Varying a nanobody against the anaerobic ribonucleotide reductase activator

The target was the anaerobic ribonucleoside-triphosphate reductase-activating protein from Eubacteriales, or possibly one domain of it. The binding site lay almost entirely on loops, which presented a mixture of hydrophobic side chains, charged side chains and exposed backbone.

Target sequence: MITTMRIAGTIKHSLVNGPGIRFVVFFQGCIHHCKGCQNMDTWDPDGGESIEPDELIEMIRNTKHLDGVTLSGGDPFMQAQSAAYVAKACHDMGLSVWCYTGYTYEEIMEGKAPEGAVELLGETDVLVDGRFEIDLKSEECLYRGSTNQRLIDTKESIAKEYVCDWRQTD

The binder was a nanobody of 118 residues, with this starting sequence: EVQLVESGGGLVQPGGSLTLSCAASGFTFSKYDMAWYRQAPGKKRELVAAILRSGSTYYMDSVKGRFTISRDNAKNSVYLQMNSLRAEDTAVYYCARANPLAGEGYSWGQGTLVTVSS

Residues are numbered sequentially along each chain, without an antibody numbering scheme. All structures and outcomes here were computed rather than measured, with each substitution judged by how favorable its predicted interface looked.

In the starting model, the nanobody's third binding loop, CDR3, lay against the target's Leu15 and Val16 and the stretch from Glu139 to Arg144. CDR2 and nearby framework residues met the target's His13, Leu15, Ile21 and His65. Each round made one substitution in the best design so far.

Round 1 tried Y106R in CDR3, and the prediction was a large setback. The binder's Tyr106 had rested against the target's Leu15 and Val16 and hydrogen-bonded to the backbone of Leu15. With arginine there, the nanobody could not be placed reliably, so its new contacts were unknown. A flexible, charged side chain was probably a poor replacement for an aromatic ring on this hydrophobic patch. Tyr106 stayed.

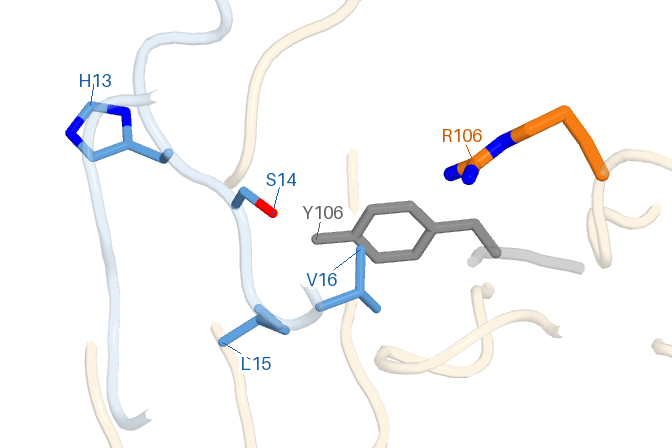
Y106R laid onto the earlier design's pose, with the old side chain in gray, the new one in orange and the target's His13, Ser14, Leu15 and Val16 in blue. Throughout, dashed lines are the polar contacts of just the one model drawn; the description keeps to bonds found in a majority of the models.

In round 2, S56K in CDR2 left the binder with much tighter predicted binding. Neither the serine nor the lysine made a steady contact with the target in this comparison, so direct contacts did not explain the gain. Lys56 was carried forward.

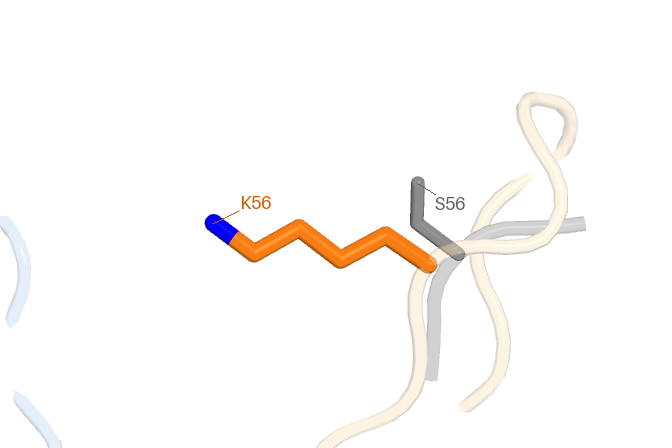
S56K, with no target residue close enough to be drawn.

The G105M form of the binder, in round 3, was predicted to grip the target less tightly. This CDR3 glycine had only grazed the target's Val16, and methionine did no more. Glycine can adopt backbone shapes that are difficult for other residues, so the cost may have been to the shape of the loop. The substitution was dropped.

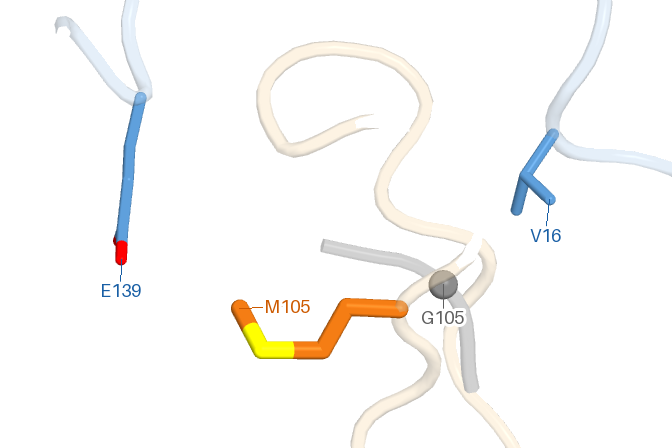
G105M beside the target's Val16 and Glu139.

With Y58H in round 4, modelled binding deteriorated relative to the best design so far. Tyr58 in CDR2 had lain against the target's Ile21 and Asp67 and hydrogen-bonded to Asp67. Histidine kept the bond and the Ile21 contact but lost the packing against Asp67. Elsewhere, the binder's Leu52 reached the target's Gly20, and its Arg53 bonded to the target's Tyr143. The smaller ring may have covered this surface less well, and tyrosine was retained.

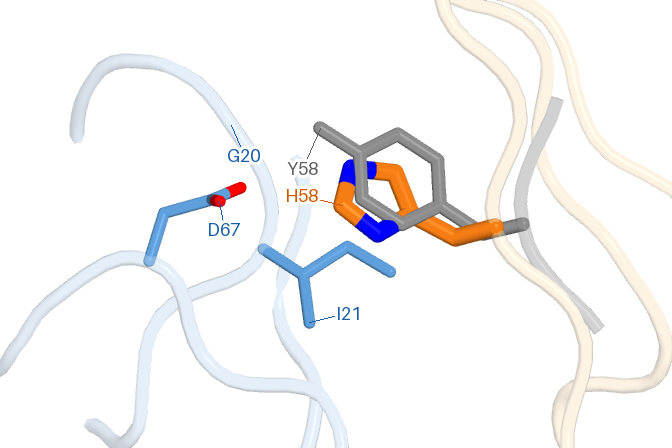
Y58H with the target's Gly20, Ile21 and Asp67.

Round 5 brought L101S in CDR3, a predicted improvement. Leucine had leaned on the target's Glu139, Cys141 and Leu142. Serine stayed against Glu139 and hydrogen-bonded to the backbone of those same residues, which suggested that this loop suited a small hydrogen-bond donor better than a greasy side chain. The binder's Leu52 and Arg53 gained the contacts seen in round 4, while its Pro100 lost a backbone bond to the target's Tyr143. Ser101 joined Lys56 in the best design so far.

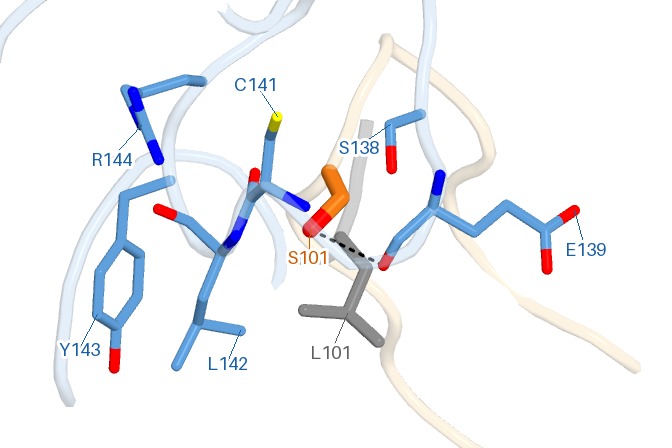
L101S with the target's Ser138, Glu139 and Cys141 through Arg144.

In round 6, E104R in CDR3 left predicted binding about as tight as before. Glutamate had formed a salt bridge with the target's Lys137 while sitting close to the like charge of its Glu139. Arginine made a salt bridge with Glu139 instead. Other CDR3 residues gained backbone bonds, while the binder's Leu52, Arg53 and Pro100 each gave up a contact. The exchanges appeared to cancel, and Glu104 stayed.

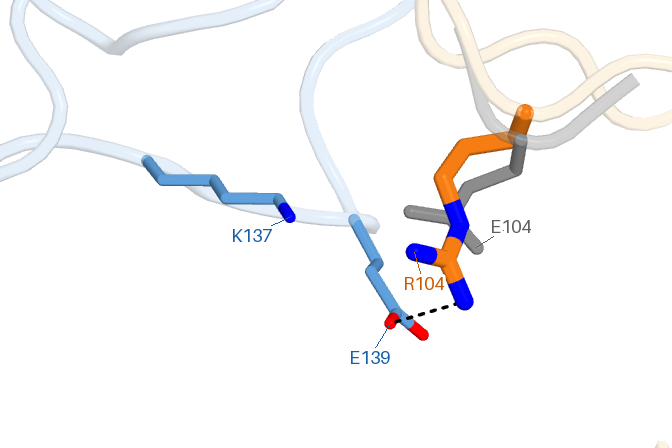
E104R near the target's Lys137 and Glu139.

The L52G variant of round 7 was expected to hold the target far less tightly. Leu52 in CDR2 had touched the target's Gly20, and with glycine the model found no dependable arrangement for the complex. The Gly20 contact had vanished in round 6 without a net penalty, so its loss alone was an unlikely cause. Leucine may instead have helped CDR2 keep its shape, and it was retained.

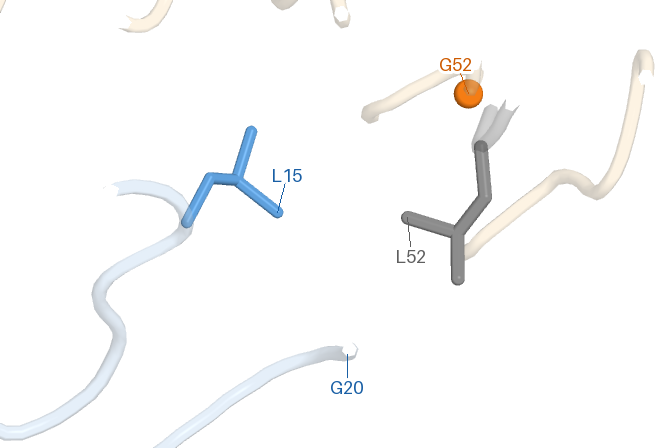
L52G with the target's Leu15 and Gly20.

Round 8 tested A50L, and computed binding fell far below that of the best design so far. Ala50 in CDR2 had sat against the target's Leu15, and leucine touched both Leu15 and Ile21. Contacts elsewhere shifted just as they had in the neutral sixth round, so they offered little explanation. Perhaps the larger side chain crowded a space that fitted a methyl group. Alanine stayed.

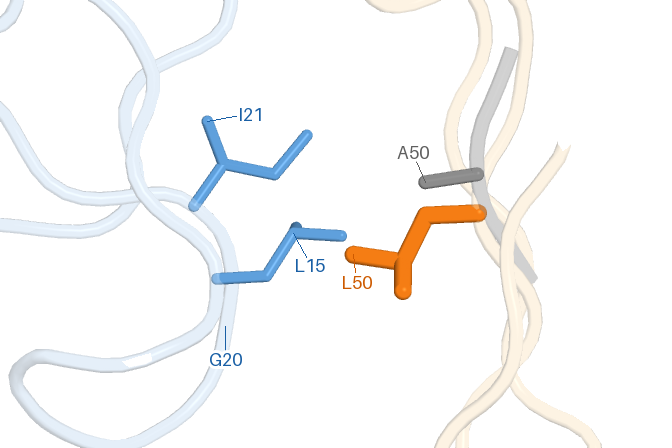
A50L with the target's Leu15, Gly20 and Ile21.

E104K, in round 9, was a neutral change in the prediction. Lysine reversed the glutamate's situation, forming a salt bridge with the target's Glu139 while lying near the like charge of its Lys137. Neighboring CDR3 residues gained some contacts and lost others. With opposite target charges both within reach, this position seemed to have no clear preference for either sign. Glu104 was kept again.

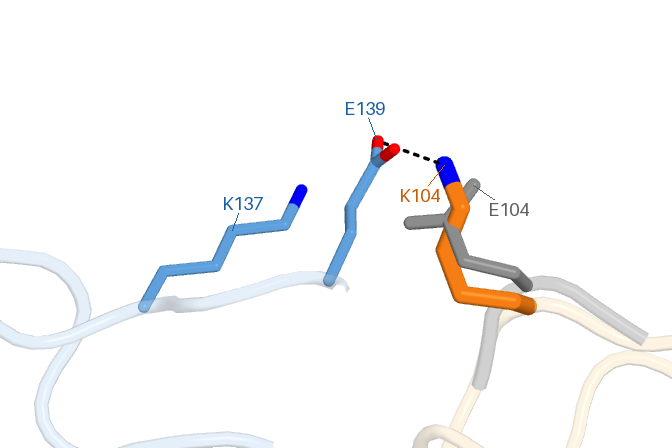
E104K near the target's Lys137 and Glu139.

In round 10, P100L in CDR3 was predicted to leave the nanobody binding more tightly. Proline had touched the target's Val16, Leu142 and Tyr143. Leucine packed only against Leu142, but the backbone hydrogen bond with Tyr143 returned. The binder's Ser101 gained bonds to the backbone of the target's Ser138 and Arg144 and lost the one to Cys141. Its Ala102 settled against Arg144, while its Leu52 and Arg53 lost their contacts. Removing proline's ring frees the backbone, which may have let the two loops fit together better. Leu100 was carried forward.

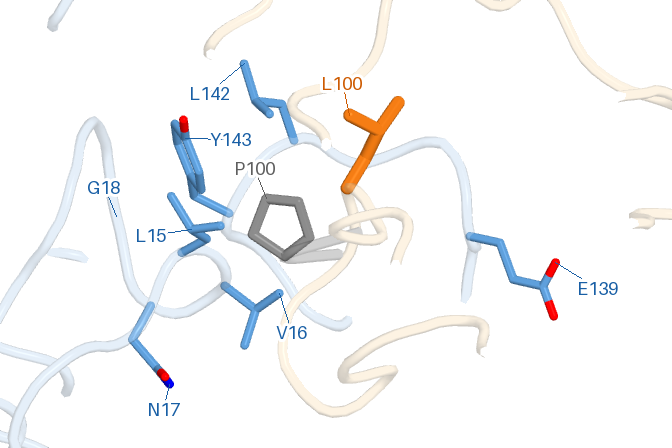
P100L with the target's Leu15 through Gly18, Glu139, Leu142 and Tyr143.

The A102T form, in round 11, gripped the target about as tightly in the model. Ala102 in CDR3 already touched the target's Arg144 and shared a backbone hydrogen bond with it. Threonine kept both interactions, added bonds to the backbone of Tyr143 and Arg144, and touched and bonded to the target's Tyr100. The extra contacts brought no clear benefit, possibly because a buried hydroxyl must give up its bonds to water. Ala102 remained.

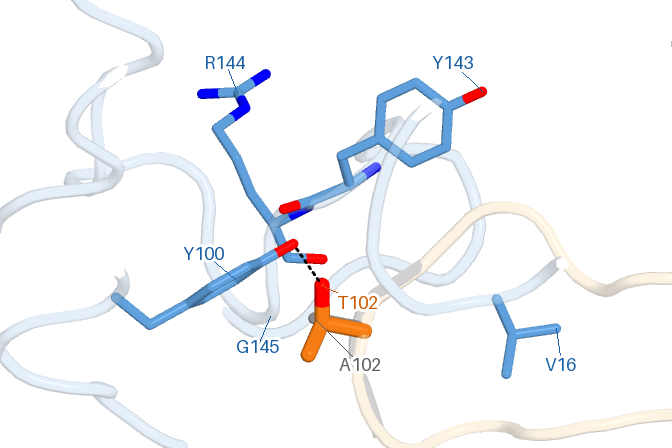
A102T with the target's Val16, Tyr100, Tyr143, Arg144 and Gly145.

Round 12 put leucine back with S101L, and predicted binding weakened. Leucine lay against the target's Lys137, Ser138 and Cys141 but could not replace serine's hydrogen bonds to the backbone of Ser138 and Arg144. The binder's Arg53 regained its bond to the target's Tyr143, and its Glu104 no longer sat near the target's Glu139, but neither was enough. Serine had now been preferred with either proline or leucine before it in the chain, and it stayed.

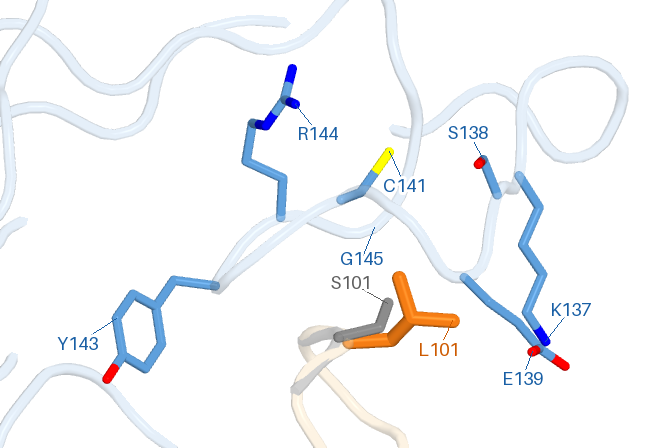
S101L with target residues including Lys137, Ser138, Cys141 and Arg144.

G105L, in round 13, was a large predicted setback. Where glycine had lightly brushed the target's Val16, leucine left the complex without a trustworthy pose. There were no new contacts to interpret, but the result agreed with round 3 in suggesting that CDR3 needed glycine's small size or flexibility. Gly105 was kept.

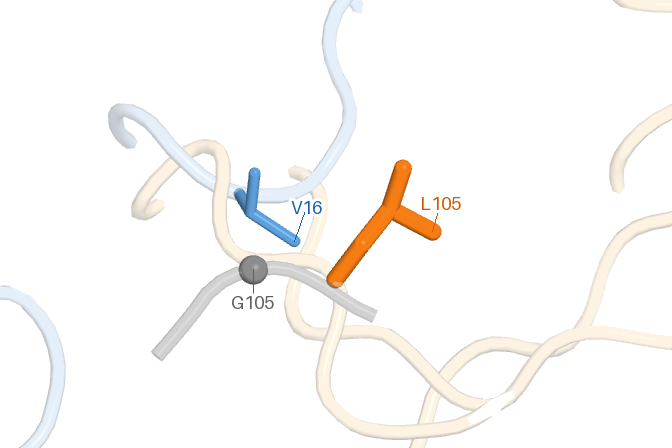
G105L laid onto the earlier design's pose, beside the target's Val16.

In round 14, M34S in CDR1 left the expected binding strength about the same. Methionine and serine both made only glancing contact with the target's Leu15, so this side chain probably contributed little to the interface. The substitution was not taken up.

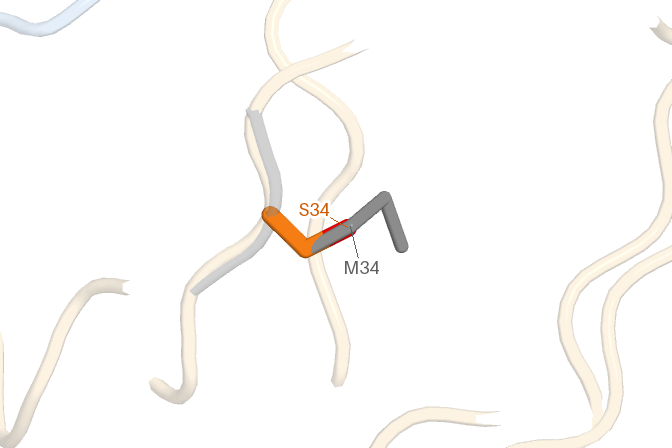
M34S, with no target residue near enough to be shown.

The Y106W binder of round 15 had a far weaker predicted grip. Tryptophan still covered the target's Leu15 and Val16, but the hydrogen bond to the Leu15 backbone disappeared, as did a backbone bond from the binder's Tyr59 to the target's His65. Together with round 1, this suggested that the site favored tyrosine's particular combination of ring size and hydroxyl group. Tyr106 stayed.

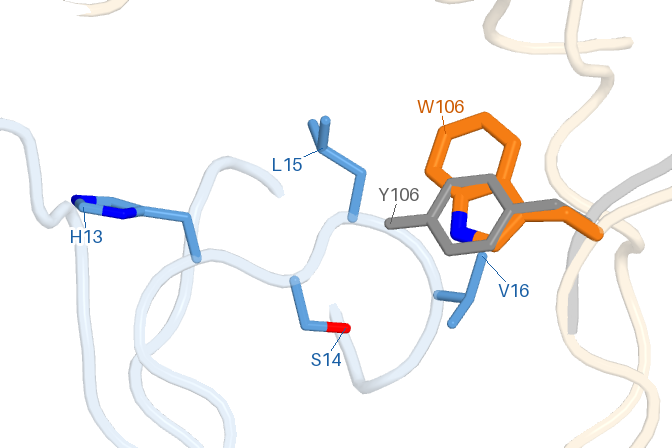
Y106W with the target's His13, Ser14, Leu15 and Val16.

With G105W in round 16, modelled binding deteriorated sharply. Tryptophan reached much further than glycine, touching the target's Ile11, Val16, Asn17 and Phe26. However, the binder's Ser101 lost its bonds to the target's Ser138 and Arg144, and its Glu104 lost the salt bridge with Lys137. Making room for the ring probably disturbed the rest of CDR3, and the variant was set aside.

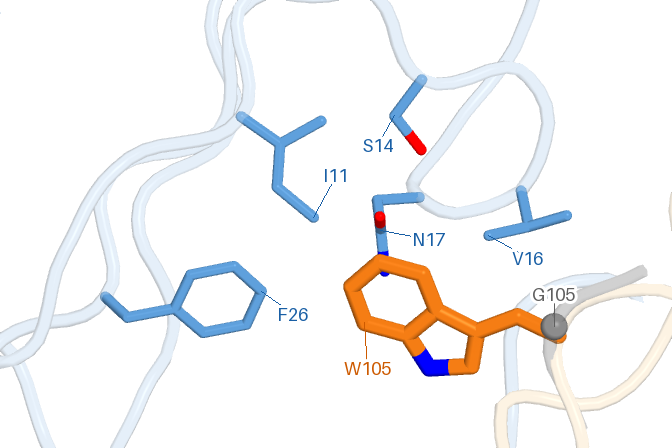
G105W with the target's Ile11, Ser14, Val16, Asn17 and Phe26.

Round 17 tried S101D, a predicted setback. Aspartate formed a salt bridge with the target's Lys137 and touched Ser138 and Glu139, while the binder's Glu104 gained a bond to the target's Gln38 and was no longer close to Glu139. Serine's bonds to the target backbone were gone, however. A charged aspartate side chain, like leucine's, cannot donate a hydrogen bond, which may explain why both fared worse. Ser101 was retained.

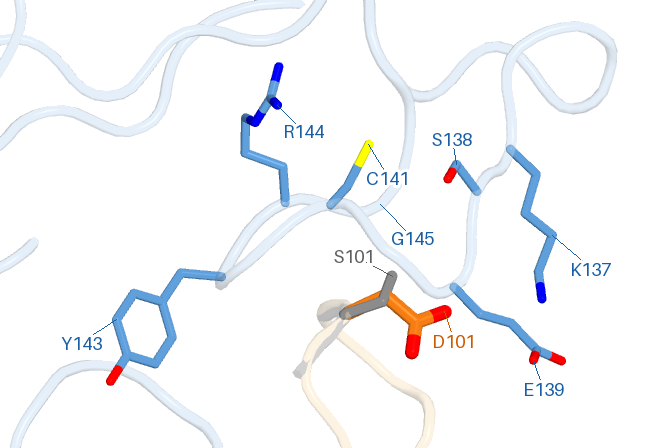
S101D with target residues including Lys137, Ser138, Glu139 and Arg144.

The best design overall was the one from round 10, carrying S56K, P100L and L101S. Its interface was modelled with confidence, and it was predicted to bind far better than the starting nanobody.

Final sequence: EVQLVESGGGLVQPGGSLTLSCAASGFTFSKYDMAWYRQAPGKKRELVAAILRSGKTYYMDSVKGRFTISRDNAKNSVYLQMNSLRAEDTAVYYCARANLSAGEGYSWGQGTLVTVSS

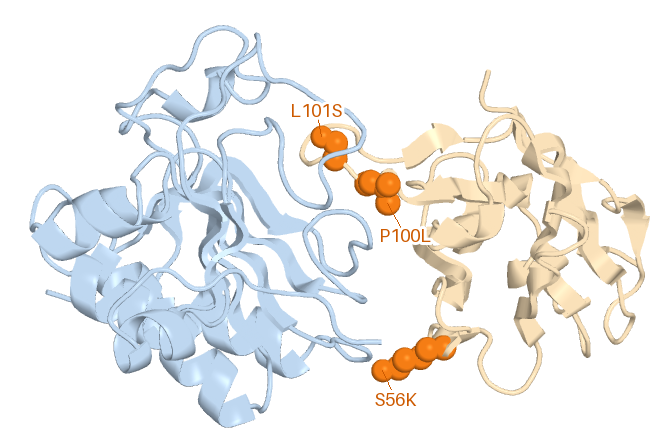
The final complex, with the target in pale blue, the binder in pale orange and the side chains from S56K, P100L and L101S as orange spheres.

Around the target's Leu15 and Val16, the predictions favored a close fit, with small alanines at binder positions 50 and 98 and a tyrosine at 106 that both packed and hydrogen-bonded. Along the target's loop from Ser138 to Arg144, they favored bonds to the backbone, made by Leu100, Ala102 and a small hydroxyl-bearing side chain at 101.

In CDR2, the preferred residues were leucine at 52, tyrosine at 58 and lysine at 56. That lysine formed a salt bridge with the target's Asp67 in the final model, a possible reason for its benefit, although the contact was not steady when it was introduced. The binder's Leu47, Tyr59, Met60 and Asp61 completed the interface around the target's His13, Lys64 and His65, but were never varied.

The predictions argued against adding bulk at binder positions 50 and 105, reducing Leu52 to glycine, replacing Tyr58 or Tyr106, or removing the hydrogen-bond donor at 101. They were indifferent to the substitutions tried at 34, 102 and 104. On this target, touching more residues was not enough to improve predicted binding, and a side chain's fit with its neighbors appeared to matter more.